The starting design was a nanobody that sat against helices and an adjoining loop of a bacterial DUF5615 domain-containing protein, using all three of its CDR loops and part of its framework. All structures and effects on binding described here came from a structure prediction model, not from experiments.

Target sequence: MKILIDMNLSPDWVKVFEKYDIEAVHWCNIGSPCEKDTVIMEWARDNKYIVFTHDLDFGSLLAATGMETPSVIQVRTQNILPTSIENLVIFALRQFASELDSGALVTVDKAQSRVRILPIRRD

Starting nanobody: QVQLQESGGGLVQAGGSLRLSCAVSGIAVSRFVIYWYRQAPGKQRELVAIINKKDNILYADSAKGRFTISRDNTKNTVYLQMDNLKPEDTAVYYCNALRSGREYWGQGTQVTVSS

The predicted pose of the binder on its target:
Amino acid sequence: MKILIDMNLSPDWVKVFEKYDIEAVHWCNIGSPCEKDTVIMEWARDNKYIVFTHDLDFGSLLAATGMETPSVIQVRTQNILPTSIENLVIFALRQFASELDSGALVTVDKAQSRVRILPIRRD
Amino acid sequence: QVQLQESGGGLVQAGGSLRLSCAVSGIAVSRFVIYWYRQAPGKQRELVAIINKKDNILYADSAKGRFTISRDNTKNTVYLQMDNLKPEDTAVYYCNALRSGREYWGQGTQVTVSS
């Protein structure tokens, strides 16, 4: 399992994932900070990374394009600090590991996490 | 060769306690991220508790305040202390260890909580 952390989440997540033996990289070490979401998604697909983001645009892009990959884990909590949501994120990754490996959109919320198998239906 | 052996399951009345053990052989238990999972019949496997390589501990909401994970390096064992047990805690409990991308599973231990 390899995680690509989007620019809208802290680079500190790399150290958090390391504690759980999860490989992660932050986009700031890969490409332009101003890069388009489509380019980030293409890079993640080609390199077999799961995109970790709090931006709703990645889910919308998956729905619009009908892509089967990359998988995306999307946080929808108000507080996105690692110290506040580490539990939610790690539990979601482990609970849905099989789906994320095959192509899924996982949405993380305080109440519960949800999974949608890719490709997302337009209806 | 790394092997995991769970023990400590059994039948207990609601409100009772059990301590599950996960004995690790081959490599020091401190080198692993250790997970406790449970699976009730016909249900999807559920993550219950985690102890990571830095001794940070995470619990599922269903376990918070009732379950305690711990590690004893001298016995190369991880424990799950389960207090105030409820009938919905009835499941097979599995120890899972992760190191360097490799996963190891125990055979599971049955926990049955009667009302």

Residues are numbered sequentially along each chain, not by an antibody scheme. Binder residues L47, I50, L58 and A60 covered a largely hydrophobic patch formed by target Y20, I90 and F91. CDR2 also met target K19 and D21, while CDR3 reached D21 and R94. From CDR1, V33 rested on target Y20 and Y35 on target R94. This design was the first baseline, and each new design was made from the baseline of the moment and compared with it.

The mutation S100->E, in CDR3, left predicted affinity about where it was. Serine had made a backbone hydrogen bond to target D21, and glutamate made the same one. A contact through the main chain can survive a change of side chain, which probably explains the tolerance. S100 was retained.

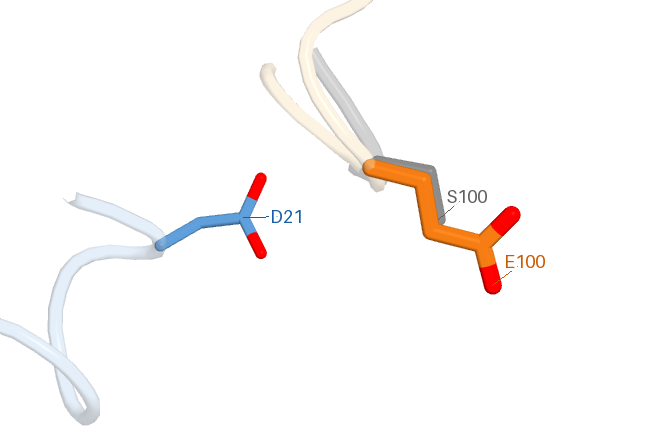
S100->E beside target D21, with the old side chain in gray, the new one in orange and the target in blue. The close-ups each come from a single predicted structure, whose polar contacts are dashed; the text goes by what most predictions agree on, which may be fewer bonds.

The next design paired N52->D in CDR2 with R99->S in CDR3 and was predicted to bind more weakly. N52 had lain against target K19 and Y20 and hydrogen-bonded to Y20, whereas R99 had only grazed target D21. The variant could not be placed reliably on the target, so its new contacts were unknown, and neither mutation could be blamed alone. Both were dropped.

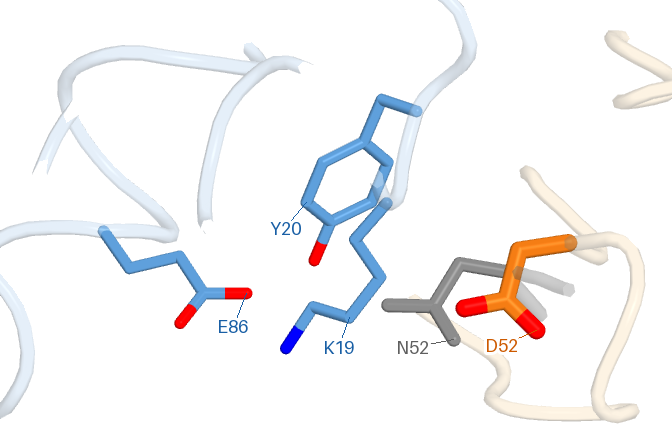
N52->D with target K19, Y20 and E86.

With L98->Y in CDR3, predicted affinity rose. Tyrosine lay against target D21 as leucine had, and binder G101 lost its backbone hydrogen bond to that residue. The broader aromatic side chain may have covered the surface better, but the contacts did not clearly explain the gain. This design became the baseline.

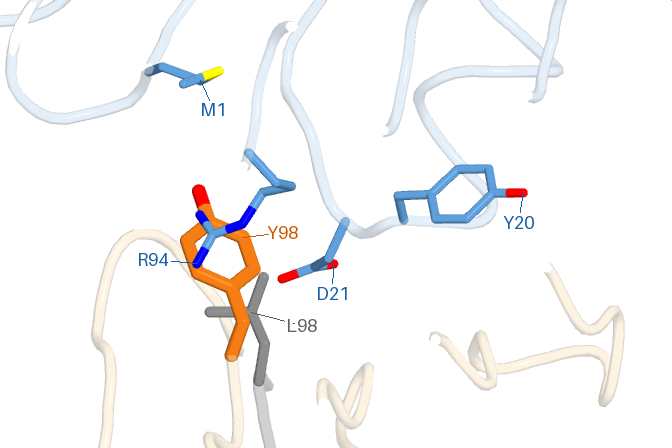
L98->Y with target M1, Y20, D21 and R94.

Y35->R, in CDR1, was predicted to weaken binding greatly. The tyrosine had packed against target R94, and with arginine no dependable binding arrangement emerged. An aromatic ring is a good partner for an arginine side chain, so the mutation plausibly removed useful packing while bringing two positive charges together. Y35 stayed.

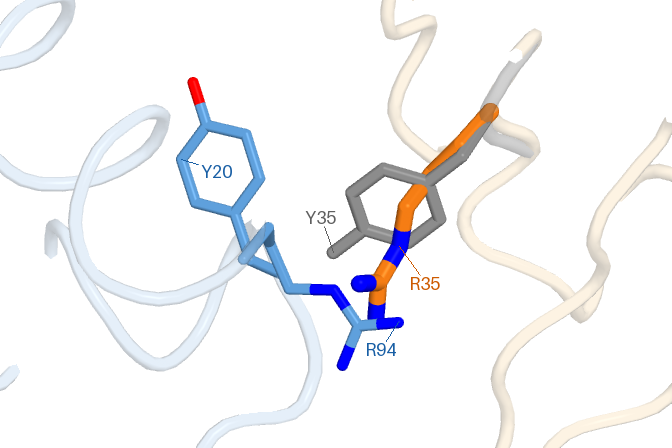
Y35->R laid onto the earlier design's pose, with target Y20 and R94.

The design carrying R99->D in CDR3 scored far below the baseline. R99 had made only glancing contact with target D21, yet the variant's position on the target became uncertain. Charges act beyond touching distance, so replacing a positive side chain with a negative one near D21 may have turned attraction into repulsion. The arginine was kept.

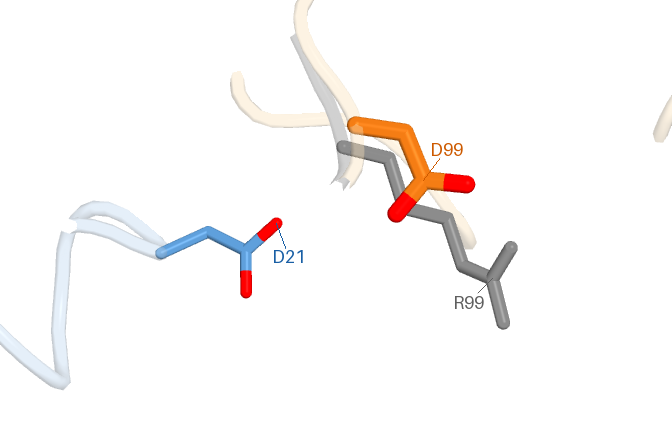
R99->D near target D21.

Combining L58->N in CDR2 with Y98->K in CDR3 gave a poorer predicted binder. L58 had covered target Y20, N87, I90 and F91; asparagine still touched N87 and F91 and hydrogen-bonded to Y20, but no longer reached I90. Lysine exchanged the tyrosine's packing on target D21 for a hydrogen bond to its backbone, and brought a positive charge close to target R94. Binder N96 and G101 gained hydrogen bonds to R94 and D21, respectively. Lost hydrophobic contact, charge repulsion or both may have outweighed the new bonds, and neither mutation was adopted.

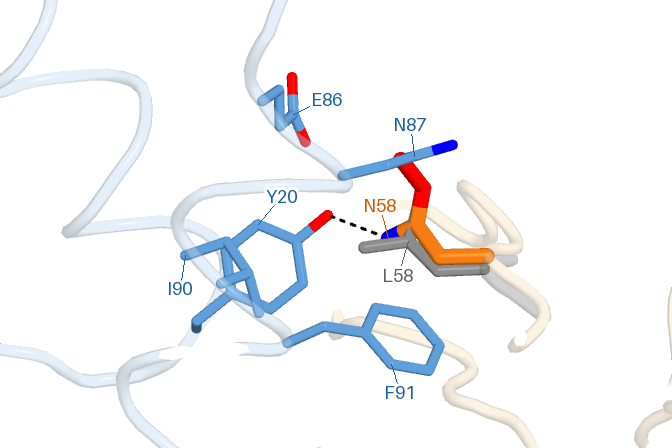
L58->N with target Y20, E86, N87, I90 and F91.

When K53->Y and L58->V in CDR2 were made together with N96->D in CDR3, predicted affinity fell sharply. In the baseline, K53 formed a salt bridge with target D21 and a main-chain hydrogen bond with target K19, L58 sat on the hydrophobic patch, and N96 lightly brushed target R94. The variant had no trustworthy placement. Tyrosine cannot form that salt bridge and valine has less reach than leucine, but the effects of the three mutations could not be separated. All were discarded.

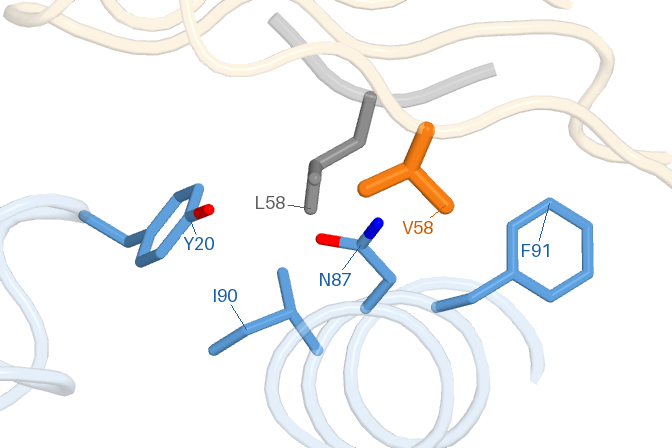
L58->V with target Y20, N87, I90 and F91.

E103->D, in CDR3, was predicted to strengthen binding. Both acids formed a salt bridge with target R94, but with aspartate further hydrogen bonds appeared: binder Y37 to the backbone of R94, binder N96 to R94, and binder Y98 to the backbone of target M1. Being one methylene group shorter, aspartate may have let its neighbors settle closer while preserving the charge pair. It joined Y98 in the baseline.

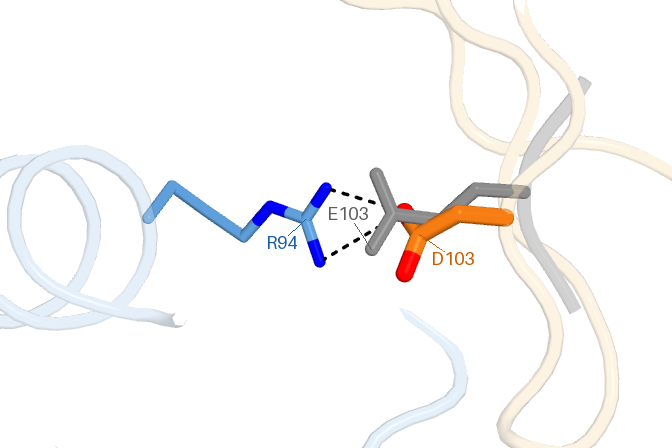
E103->D beside target R94.

A design with R31->K and V33->A in CDR1 and K54->Q in CDR2 scored above the baseline. Position 31 had no lasting contact with the target before or after. Alanine kept valine's contact with target Y20, and glutamine kept lysine's with target K19. Binder K53 gained packing on K19 and a hydrogen bond to the backbone of target E18, and binder R99 settled against target D21, although N96 lost its bond to target R94. Removing a positive charge beside K19, or trimming bulk beside Y20, may have allowed a closer fit. No mutation was tested alone, and all three were carried forward.

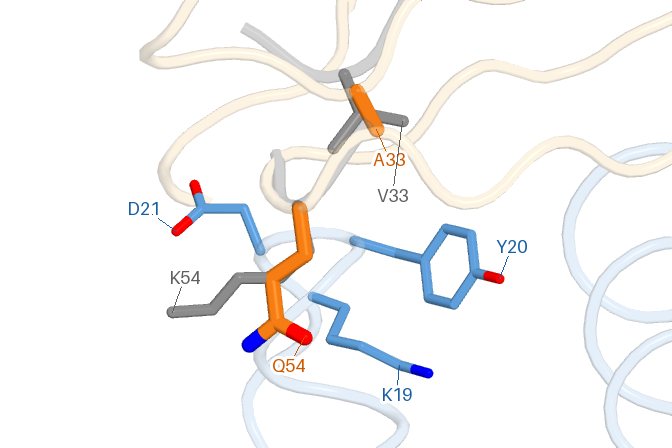
V33->A and K54->Q with target K19, Y20 and D21.

The CDR2 pair I50->V and Y59->E made little difference to predicted binding. Valine reached target Y20 and F91 just as isoleucine had. Position 59 stayed at the margin, with tyrosine skimming target F91 and glutamate skimming N87 and F91. The main packing was apparently preserved, and the baseline was left unchanged.

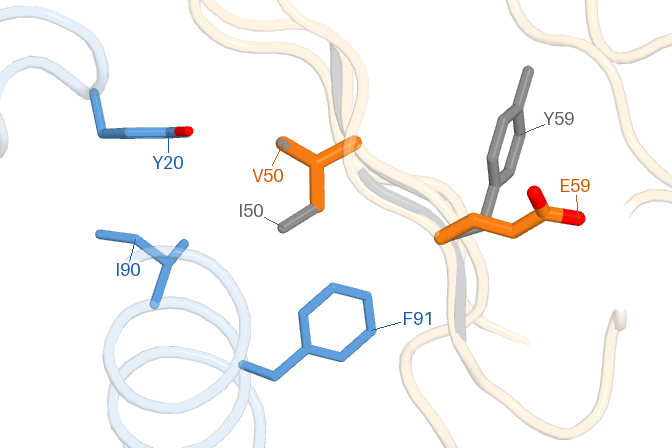
I50->V and Y59->E with target Y20, I90 and F91.

Predicted affinity fell with A33->S in CDR1. Alanine had rested on target Y20, whereas serine made only faint contact with K19 and Y20. Binder K53 also lost its packing on K19 and its hydrogen bonds to the backbone of target E18 and K19. Since valine and alanine had both packed here, the polar hydroxyl probably suited the site poorly and unsettled the neighboring CDR2. A33 remained.

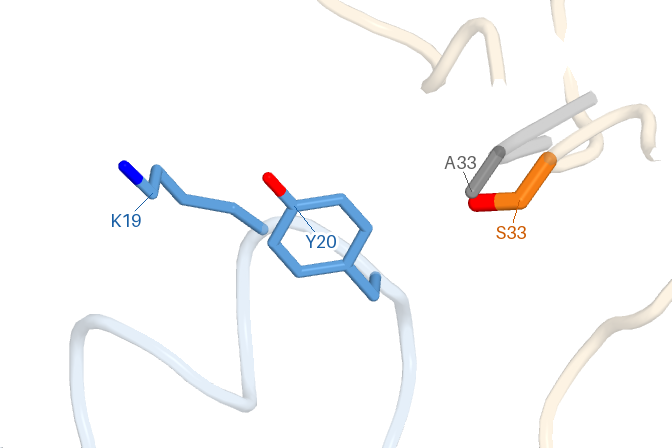
A33->S with target K19 and Y20.

The CDR1 mutation Y35->N produced a much poorer predicted binder. The ring that had lain against target R94 was gone, and the complex could no longer be modelled with confidence. Asparagine is uncharged, so repulsion could not account for both this result and that of Y35->R. Loss of the tyrosine's packing was the likelier common cause, and Y35 was again kept.

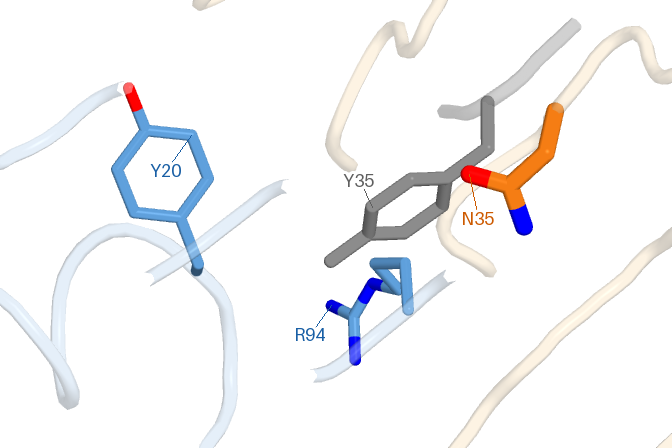
Y35->N with target Y20 and R94.

The design with Y98->I in CDR3 scored about level with the baseline. By this stage the tyrosine touched target D21, I22 and R94 and hydrogen-bonded to the backbone of M1; isoleucine kept only the R94 contact. Packing of binder I50 on target F91 and of binder R99 on D21 was also lost. New hydrogen bonds may have compensated, linking binder A33 to D21, Y35 to the backbone of target Y20, and N96 to R94. The mutation was not adopted.

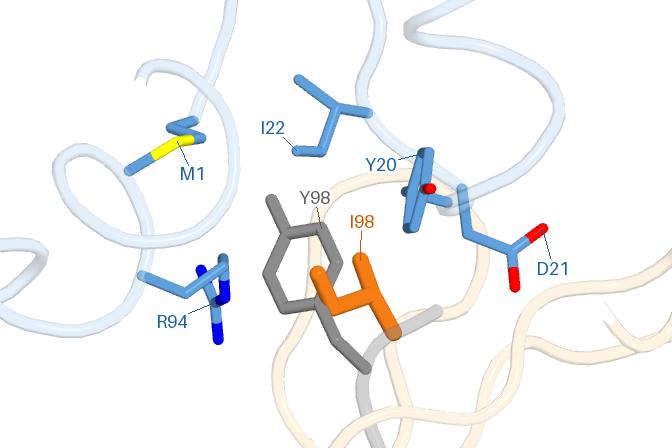
Y98->I with target M1, Y20, D21, I22 and R94.

Y98->L restored the original residue and left predicted affinity essentially unchanged. Leucine lay against target D21 and R94 but lacked the contacts with M1 and I22. Binder F32 and A33 gained contacts with D21, and Y35 bonded to the backbone of target Y20, while binder K53 and R99 lost packing on D21 and N56 lost its bond to target K19. Tyrosine stayed in the baseline, but its earlier advantage over leucine seemed to depend on the surrounding sequence.

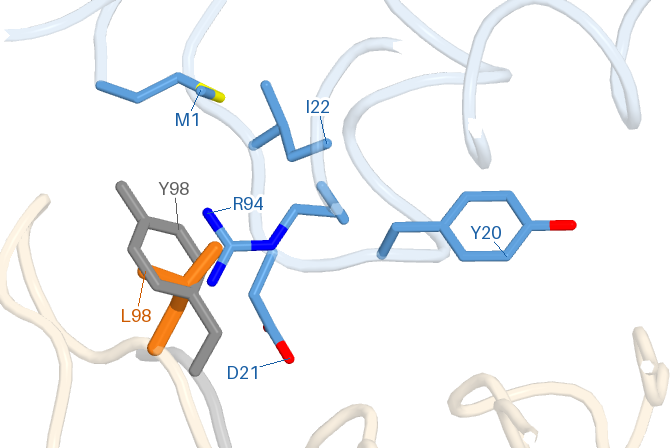
Y98->L with target M1, Y20, D21, I22 and R94.

With L58->M in CDR2, the nanobody was predicted to bind about as tightly as before. Methionine kept the contacts with target Y20, N87 and F91 and traded I90 for E86, while binder N96 regained its hydrogen bond to target R94. One hydrophobic side chain apparently stood in for another of similar size, and the baseline did not change.

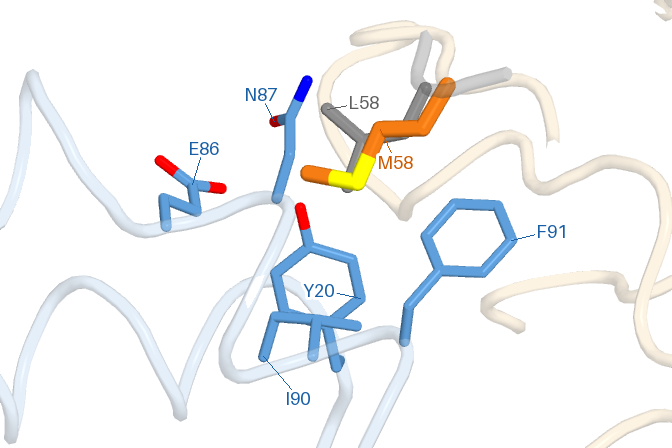
L58->M with target Y20, E86, N87, I90 and F91.

Together, I34->M in CDR1 and L58->F in CDR2 were predicted to strengthen binding. Neither residue at position 34 made a persistent target contact. Phenylalanine gave up leucine's contacts with target Y20 and I90 and lay across E86, N87 and F91. In CDR3, R99 gained a salt bridge and S100 a backbone-to-backbone hydrogen bond with target D21, while Y98 lost its packing there. The ring may have fitted the helix surface well, or methionine may have shifted the loops from within; the design did not distinguish these possibilities. Both mutations were kept.

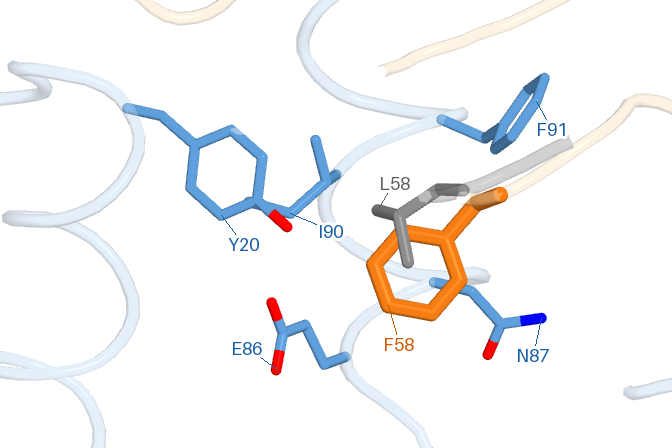
L58->F with target Y20, E86, N87, I90 and F91.

That design was the best overall, with a confidently modelled interface and a predicted affinity far above that of the start. It carried R31->K, V33->A, I34->M, K54->Q, L58->F, L98->Y and E103->D.

Final nanobody: QVQLQESGGGLVQAGGSLRLSCAVSGIAVSKFAMYWYRQAPGKQRELVAIINKQDNIFYADSAKGRFTISRDNTKNTVYLQMDNLKPEDTAVYYCNAYRSGRDYWGQGTQVTVSS

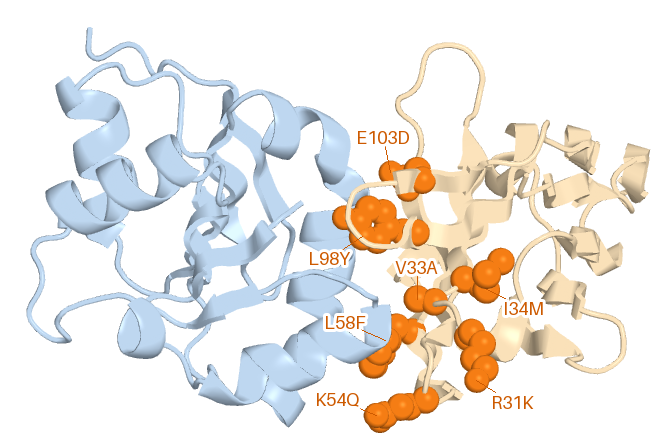
The whole final complex, with the target in pale blue, the binder in pale orange and the side chains that differ from the start as orange spheres.

For this target, the predictions favored a binder that met three neighboring surfaces. Around target R94, they favored tyrosine at binder position 35 and an acid at 103, with aspartate preferred to glutamate. Nearby position 98 suited a bulky, uncharged side chain, with tyrosine, leucine and isoleucine about equal in the later background. Over target Y20 and F91, they favored nonpolar packing: a small residue at binder position 33, leucine at 47, isoleucine or valine at 50, and a large hydrophobic residue at 58, where phenylalanine did best in the company of M34. Along target E18 to D21, the best design used hydrogen bonds from N52, N56 and the binder backbone, a neutral Q54 beside K19, and positive K53 and R99 beside D21.

The predictions disfavored replacing the ring at binder position 35, putting a polar serine at 33 and reversing the charge at 99. With less certainty, because these mutations came in combinations, they also argued against a smaller or polar residue at 58, a positive charge at 98 near target R94, acids at 52 or 96, and loss of the lysine at 53.